# Mutating a minibinder against a DUF982 protein

The starting design is a 76-residue helical minibinder that settles into no dependable position on its target, a DUF982 domain-containing protein from unclassified Chelativorans. Every structure and outcome here is a prediction, with no affinity measurement behind it.

Target: MNEEQSVQSCFETPVRVAARPGKVREIASPQQAFDFLRTCPVQEGPIYESALEACFTATYDDTAVEDAWRGLKAFAKAHGFLA

Starting binder: MTNIEKIKVHNAKKIKLIQDVQAGRDTPSTEREFLSHAKQAHQLILKLPEGPRKIFKEILFQLLSDFLRAMEEANQ

Structure prediction before any mutation:
């Protein structure tokens, strides 16, 4: 595996999320966003699917990074996960 | 092979990896292999005409969701 992972494709503004009480995570990259979505208590619905697609794509395609950031925020807002 | 045939090969390999996780046969490399096939399939899907592209994109993200669900259950 490349370190080649998406280290260079970070969000300009991190998204703070708290899917569990008192446990705030700061999501600063598409990889972190993908990791959050893959372990999130909510893993269904079109907003989740859109966010998952964009965040996965952005781990290897920098052109999707803005979509990933927007999708993660929309998902987190919709489910009250924004911290 | 055509791009569609290559995508189908990646899909078959991804399905095998899902089955491995469900049966407890996964190894530390299983997730890495799955995600590699998913990335390669997506890059090929983007080269398809609109009709087939939509169909194979839906399959790609269904298999990704199935894999993540299998991994979550195996971690229980």
């Amino acid at each position: 595996m490349n370190e080649e992972q998406s280290v260079q494709s970070c969000f300009e503004t991190p998204v703070r999320v708290a899917a569990r009480p008192g446990k705030v995570r700061e999501i600063a990259s598409p990889q972190q966003a993908f990791d959050f979505l893959r372990t999130c208590p909510v893993q269904e619905g079109p907003i989740y699917e859109s966010a998952l697609e964009a965040c996965f794509t952005a781990t290897y395609d920098d052109t999707a990074v803005e979509d990933a950031w927007r999708g993660l925020k929309a998902f987190a807002k919709a489910h009250g996960f924004l911290a | 092979m055509t791009n569609i045939e290559k995508i189908k090969v990646h899909n078959a390999k991804k399905i095998k990896l899902i089955q491995d996780v469900q049966a407890g046969r996964d190894t530390p490399s299983t997730e890495r292999e799955f995600l590699s096939h998913a990335k390669q399939a997506h890059q090929l899907i983007l080269k398809l005409p609109e009709g087939p592209r939509k169909i194979f994109k839906e399959i790609l993200f269904q298999l990704l969701s199935d894999f993540l669900r299998a991994m979550e259950e195996a971690n229980q």

Each step mutates the binder and compares the result with the working design, the best one so far.

## The binder's second and third helices

Q: Step 1 makes A38V in helix 2 and L64D in helix 3, neither site having a known contact. Does this reduce predicted binding?

A: Yes, it reduces it, and the placement stays uncertain. Putting a charge in place of leucine may spoil a hydrophobic surface.

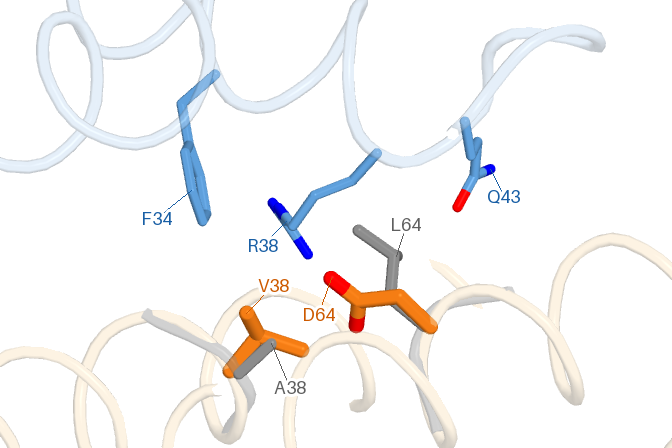
L64D and A38V near target F34, R38 and Q43, with old side chains gray, new ones orange and target residues blue. Only one of the repeated predictions is pictured each time, with dashes for its possible hydrogen bonds; a bond that most other predictions lack is treated as absent in the text.

Q: Step 2 pairs H42W in helix 2 with F61K in helix 3, again without known contacts. Is this variant expected to bind worse?

A: Yes, worse. No reliable arrangement emerges to show whether tryptophan's bulk or lysine's charge is responsible.

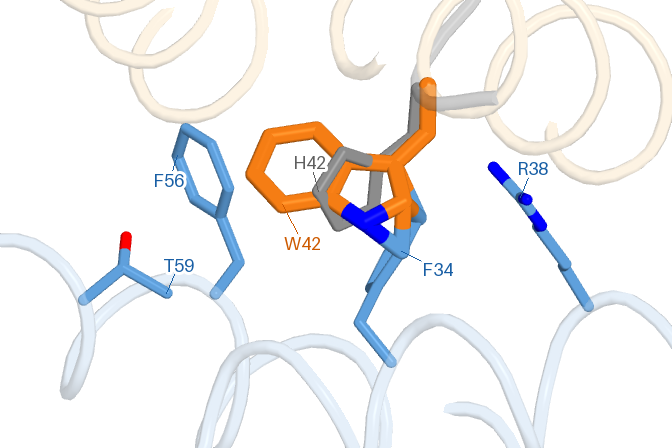
H42W with target F34, R38, F56 and T59.

Q: Step 3 changes two lysines with no established partners, through K39W in helix 2 and K57R in helix 3. What consequence does this have for modelled binding?

A: It becomes weaker. Arginine keeps the charge, so tryptophan is the more drastic change, but no trustworthy contacts explain the loss.

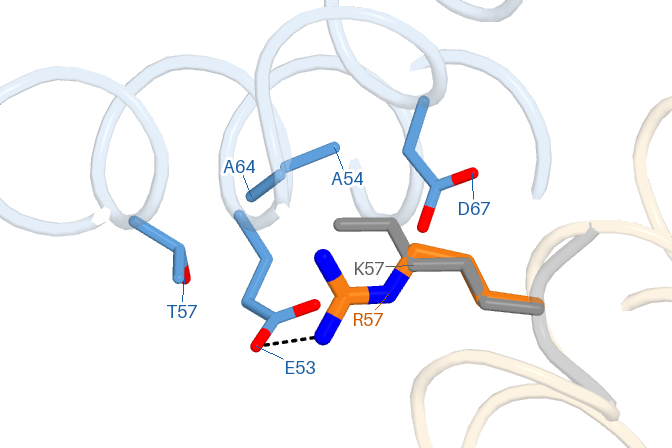
K57R with target E53, A54, T57, A64 and D67.

Q: Step 4 combines K39Y and F61V, adding a ring to helix 2 and taking one from helix 3. What's the likely effect?

A: Likely a loss in binding. The binder still has no clear seat, so the cause is open.

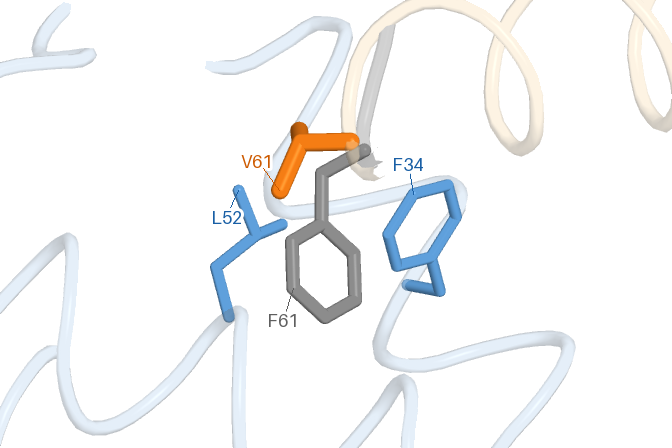
F61V with target F34 and L52.

Q: With the smaller side chains of K39V and L64A in step 5, would the modelled binder hold the target more firmly?

A: No, less firmly. Both offer less surface for packing, though the docking is too uncertain to confirm that reason.

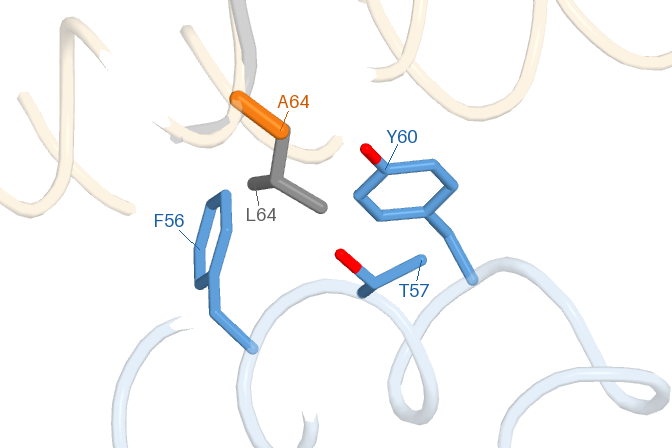
L64A with target F56, T57 and Y60.

Q: Step 6 puts short polar residues on helix 3, with K57T and F61N. Should I expect binding to stay intact or change?

A: Expect a change for the worse. A charge and an aromatic ring go together, and no dependable contacts separate their effects.

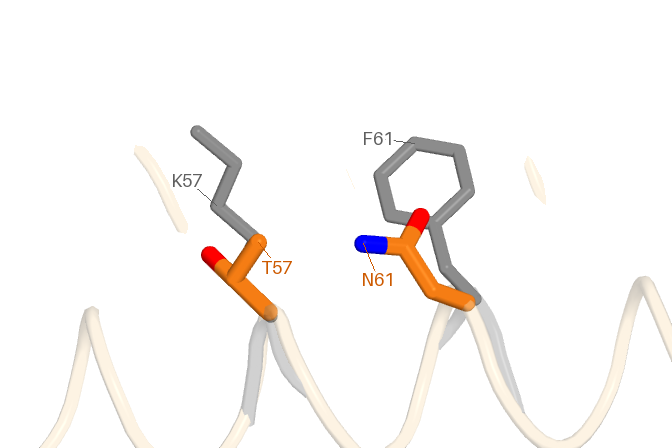
F61N and K57T, with no target residue close enough to draw.

Q: Step 7 moves phenylalanine one turn along helix 3, through F61K and L64F. Does that reduce predicted binding?

A: Yes, and the placement remains unresolved. Every variant lacking F61 has so far fared worse, which hints that it matters, although each carries a second mutation.

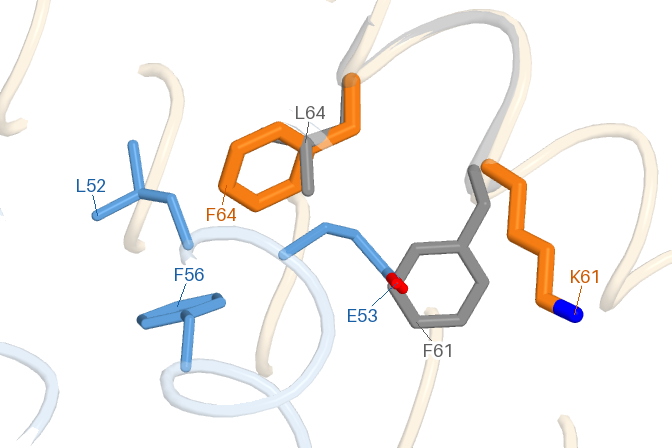
L64F and F61K with target L52, E53 and F56.

Q: Step 8 makes L35M in helix 2 and K57R in helix 3, both without known contacts. Is this variant expected to bind worse?

A: No, about equally, and still without a settled position. Both mutations preserve side-chain character, which may explain it. The starting sequence remains the working design.

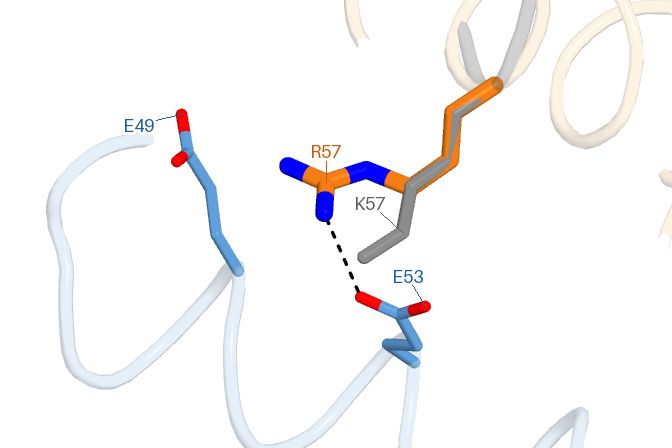
K57R with target E49 and E53.

## The ends of helix 3, and helix 1

Q: Step 9 makes L68I and E72A late in helix 3, where no contacts are established. What consequence does this have for predicted binding?

A: It becomes much stronger, and the binder takes a definite position. Binder I68 rests against target R38 and L52, while A72 grazes target Q43. Isoleucine may fit better, or removing glutamate may ease repulsion from an acidic target. Both mutations enter the working design.

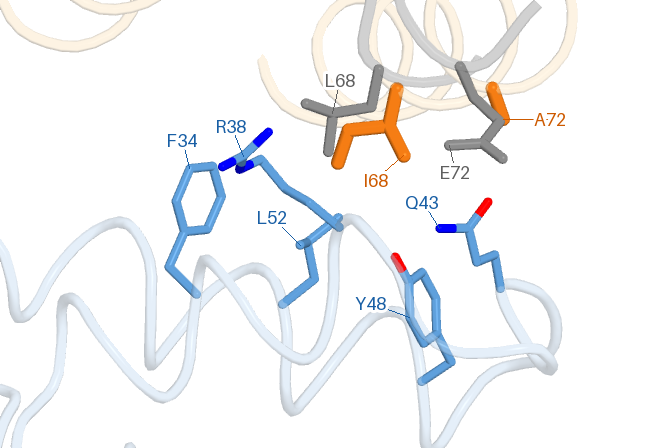
L68I and E72A with target F34, R38, Q43, Y48 and L52.

Q: Step 10 makes K14L in helix 1 and G51R at the start of helix 3. Neither old residue touches the target consistently. What's the likely effect?

A: Likely a large gain in binding, and both are carried forward. The new residues make no lasting target contact either, yet the binder shifts. Its H42 gains a hydrogen bond to target E53 and packing against E53 and F56.

Binder E31 loses its salt bridge to target R38, and binder L35 and A38 leave target F34 and F56, respectively. The mutations presumably act indirectly, perhaps through the binder's fold.

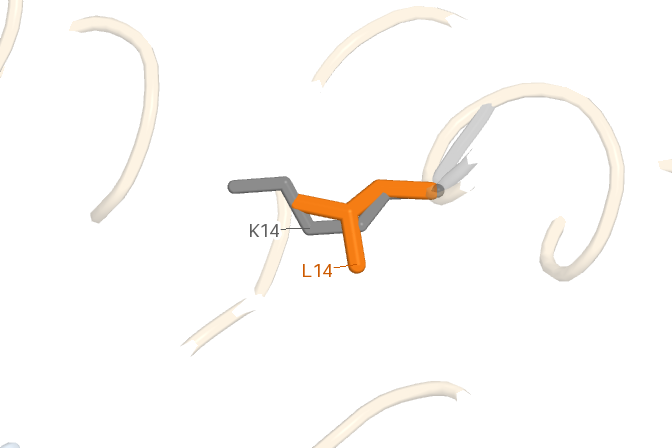
K14L, with no target residue close enough to draw.

## The surface facing the target's helices

Q: Binder L60 lies against target F56, and binder F61 against target F34, L52, E53 and F56. With L60M and F61D in step 11, would the modelled hold be firmer?

A: No, far less firm, and the binder loses its defined position. Aspartate probably suits this site poorly, bringing negative charge to a hydrophobic patch beside target E53. Methionine's share cannot be separated.

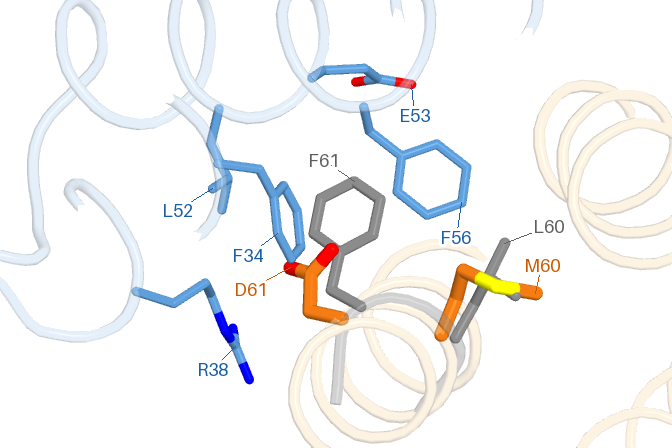
F61D and L60M with target F34, R38, L52, E53 and F56.

Q: Step 12 restores two original residues with R51G and I68L. Binder R51 has no regular partner, while I68 now rests on target Q31 and D35. Should I expect binding to stay intact or change?

A: Expect it to stay intact. G51 makes no steady contact, L68 keeps only target Q31, and binder E31 gains a hydrogen bond to that glutamine. This suggests K14L and E72A matter more than their earlier partners, though neither is tested alone. The working design keeps R51 and I68.

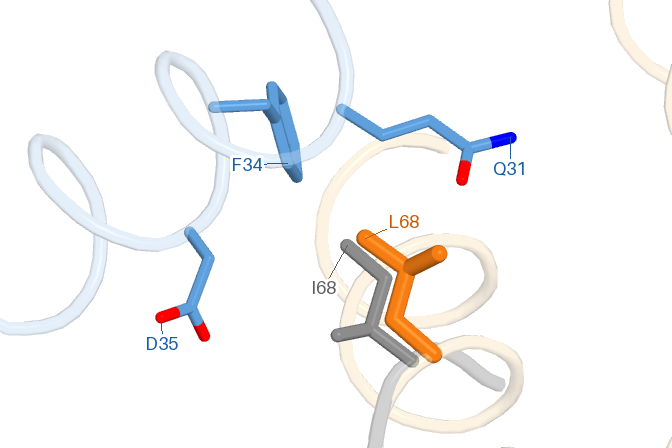
I68L with target Q31, F34 and D35.

Q: Binder L35 brushes target T59 and Y60, and binder K57 forms a salt bridge with target E53. Do L35F and K57R in step 13 reduce predicted binding?

A: No, binding holds. Binder F35 packs against target V7 and T59, and R57 bridges to both target E49 and E53, but binder H42 stops packing against E53. These changes may offset one another, and neither mutation is kept.

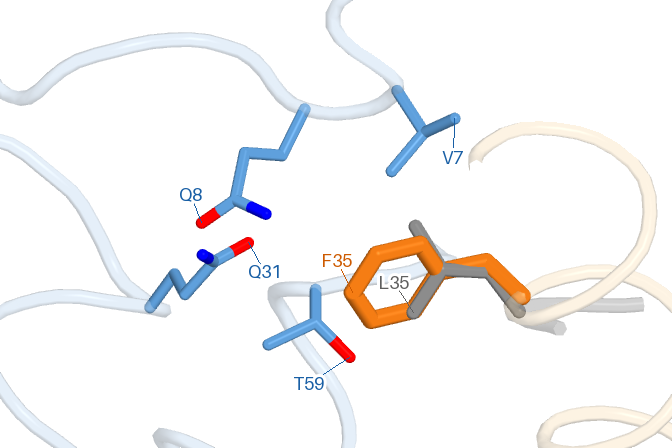
L35F with target V7, Q8, Q31 and T59.

Q: Step 14 makes R32K in helix 2 and Q62E in helix 3. Binder R32 grazes target V7, and Q62 hydrogen-bonds to target R38. Is the variant expected to bind worse?

A: No, about equally. Binder K32 has no consistent contact, and E62 forms a salt bridge with target R38. That arginine already pairs with binder E58, so another acid may add little. The working design stands.

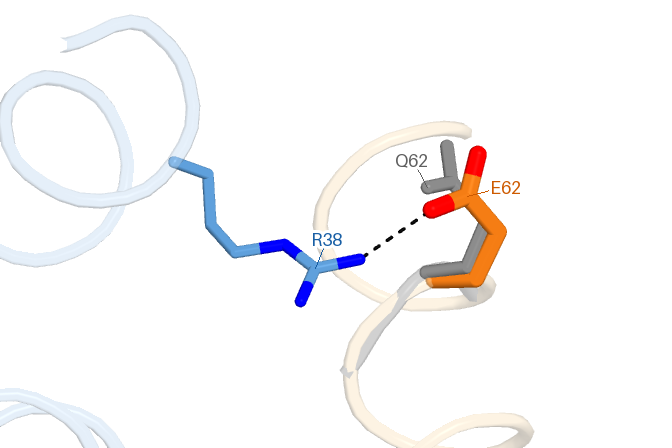
Q62E with target R38.

Q: Step 15 makes L46F in helix 2, where leucine only skims target E53, and F61Y, where the ring meets target F34, L52, E53 and F56. What consequence does this have for modelled binding?

A: Essentially none, so neither is adopted. Binder F46 still skims target E53. Y61 keeps the three hydrophobic partners and hydrogen-bonds to E53, while binder H42 loses its packing there. Retaining the ring probably preserves the fit.

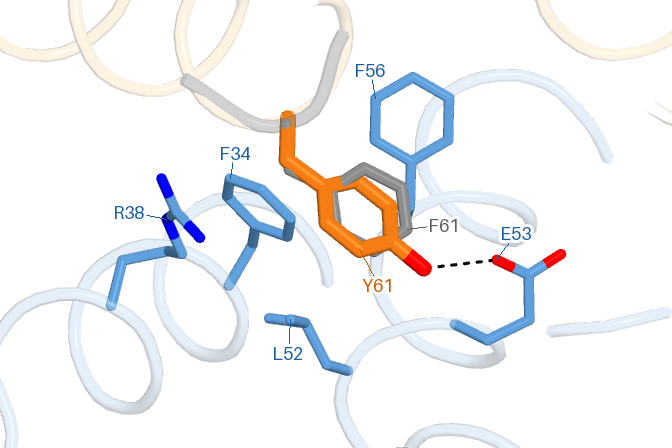
F61Y with target F34, R38, L52, E53 and F56.

Q: Binder H42 hydrogen-bonds to target E53 and Y60 and packs against both and F56. Binder F61 covers target F34, L52, E53 and F56. What's the likely effect of H42S with F61M in step 16?

A: Likely a large loss in binding. S42 keeps only target Y60, and M61 only target E53 and F56. The binder shifts, and its E58, Q62 and S65 all lose target R38.

New contacts from binder E31, L35 and L64 to target R38, F34 and L52, respectively, do not compensate. The two rings probably help seat the helices, though their contributions are not separated.

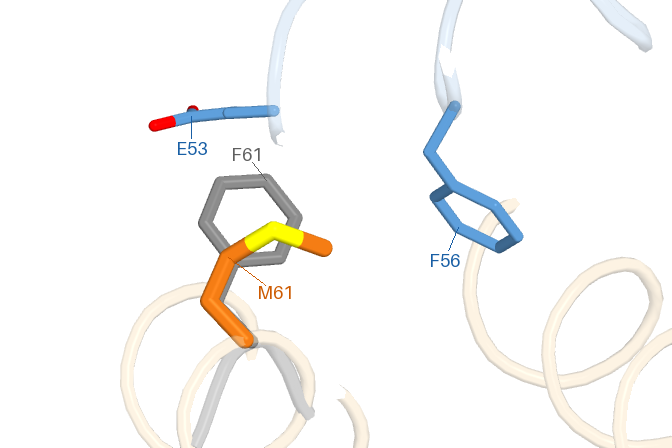
F61M with target E53 and F56.

## The whole interface

The best design is the one from step 10, carrying K14L, G51R, L68I and E72A. It has a confidently modelled interface and is predicted to bind far better than the start.

Final binder: MTNIEKIKVHNAKLIKLIQDVQAGRDTPSTEREFLSHAKQAHQLILKLPERPRKIFKEILFQLLSDFIRAMAEANQ

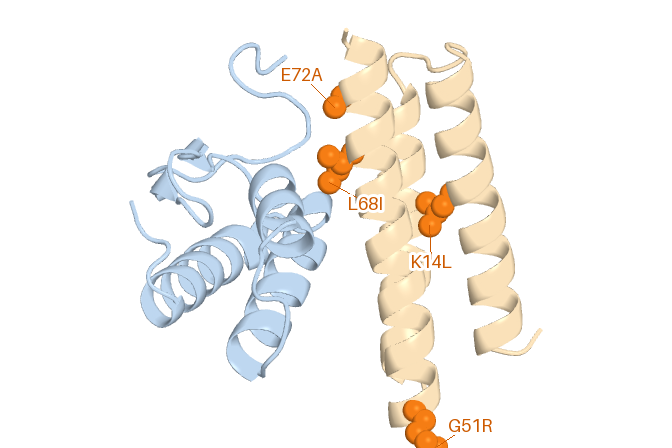
The final complex, with the target pale blue, the binder pale orange and side chains that differ from the start as orange spheres.

The predictions favor a hydrophobic center on helix 3, with binder L60, F61 and L64 covering target F56, and the latter two reaching target F34. Position 61 appears to need an aromatic ring, either phenylalanine or tyrosine. Binder 68, beside target Q31, accepts isoleucine or leucine.

Around that center, they favor H42 between target E53 and Y60, K39 against target Y60, and a positive charge at binder 57 for target E53. Target R38 takes acidic or hydrogen-bonding partners at binder 58, 62 and 65. L14 and A72 are worth keeping, although their roles are inferred.

The models argue against charged or non-aromatic residues at binder 61 and against replacing H42, K39 or L64, with the caution that all these mutations come in pairs. Extra bulk or salt bridges at the rim bring no predicted gain in the pairs tried.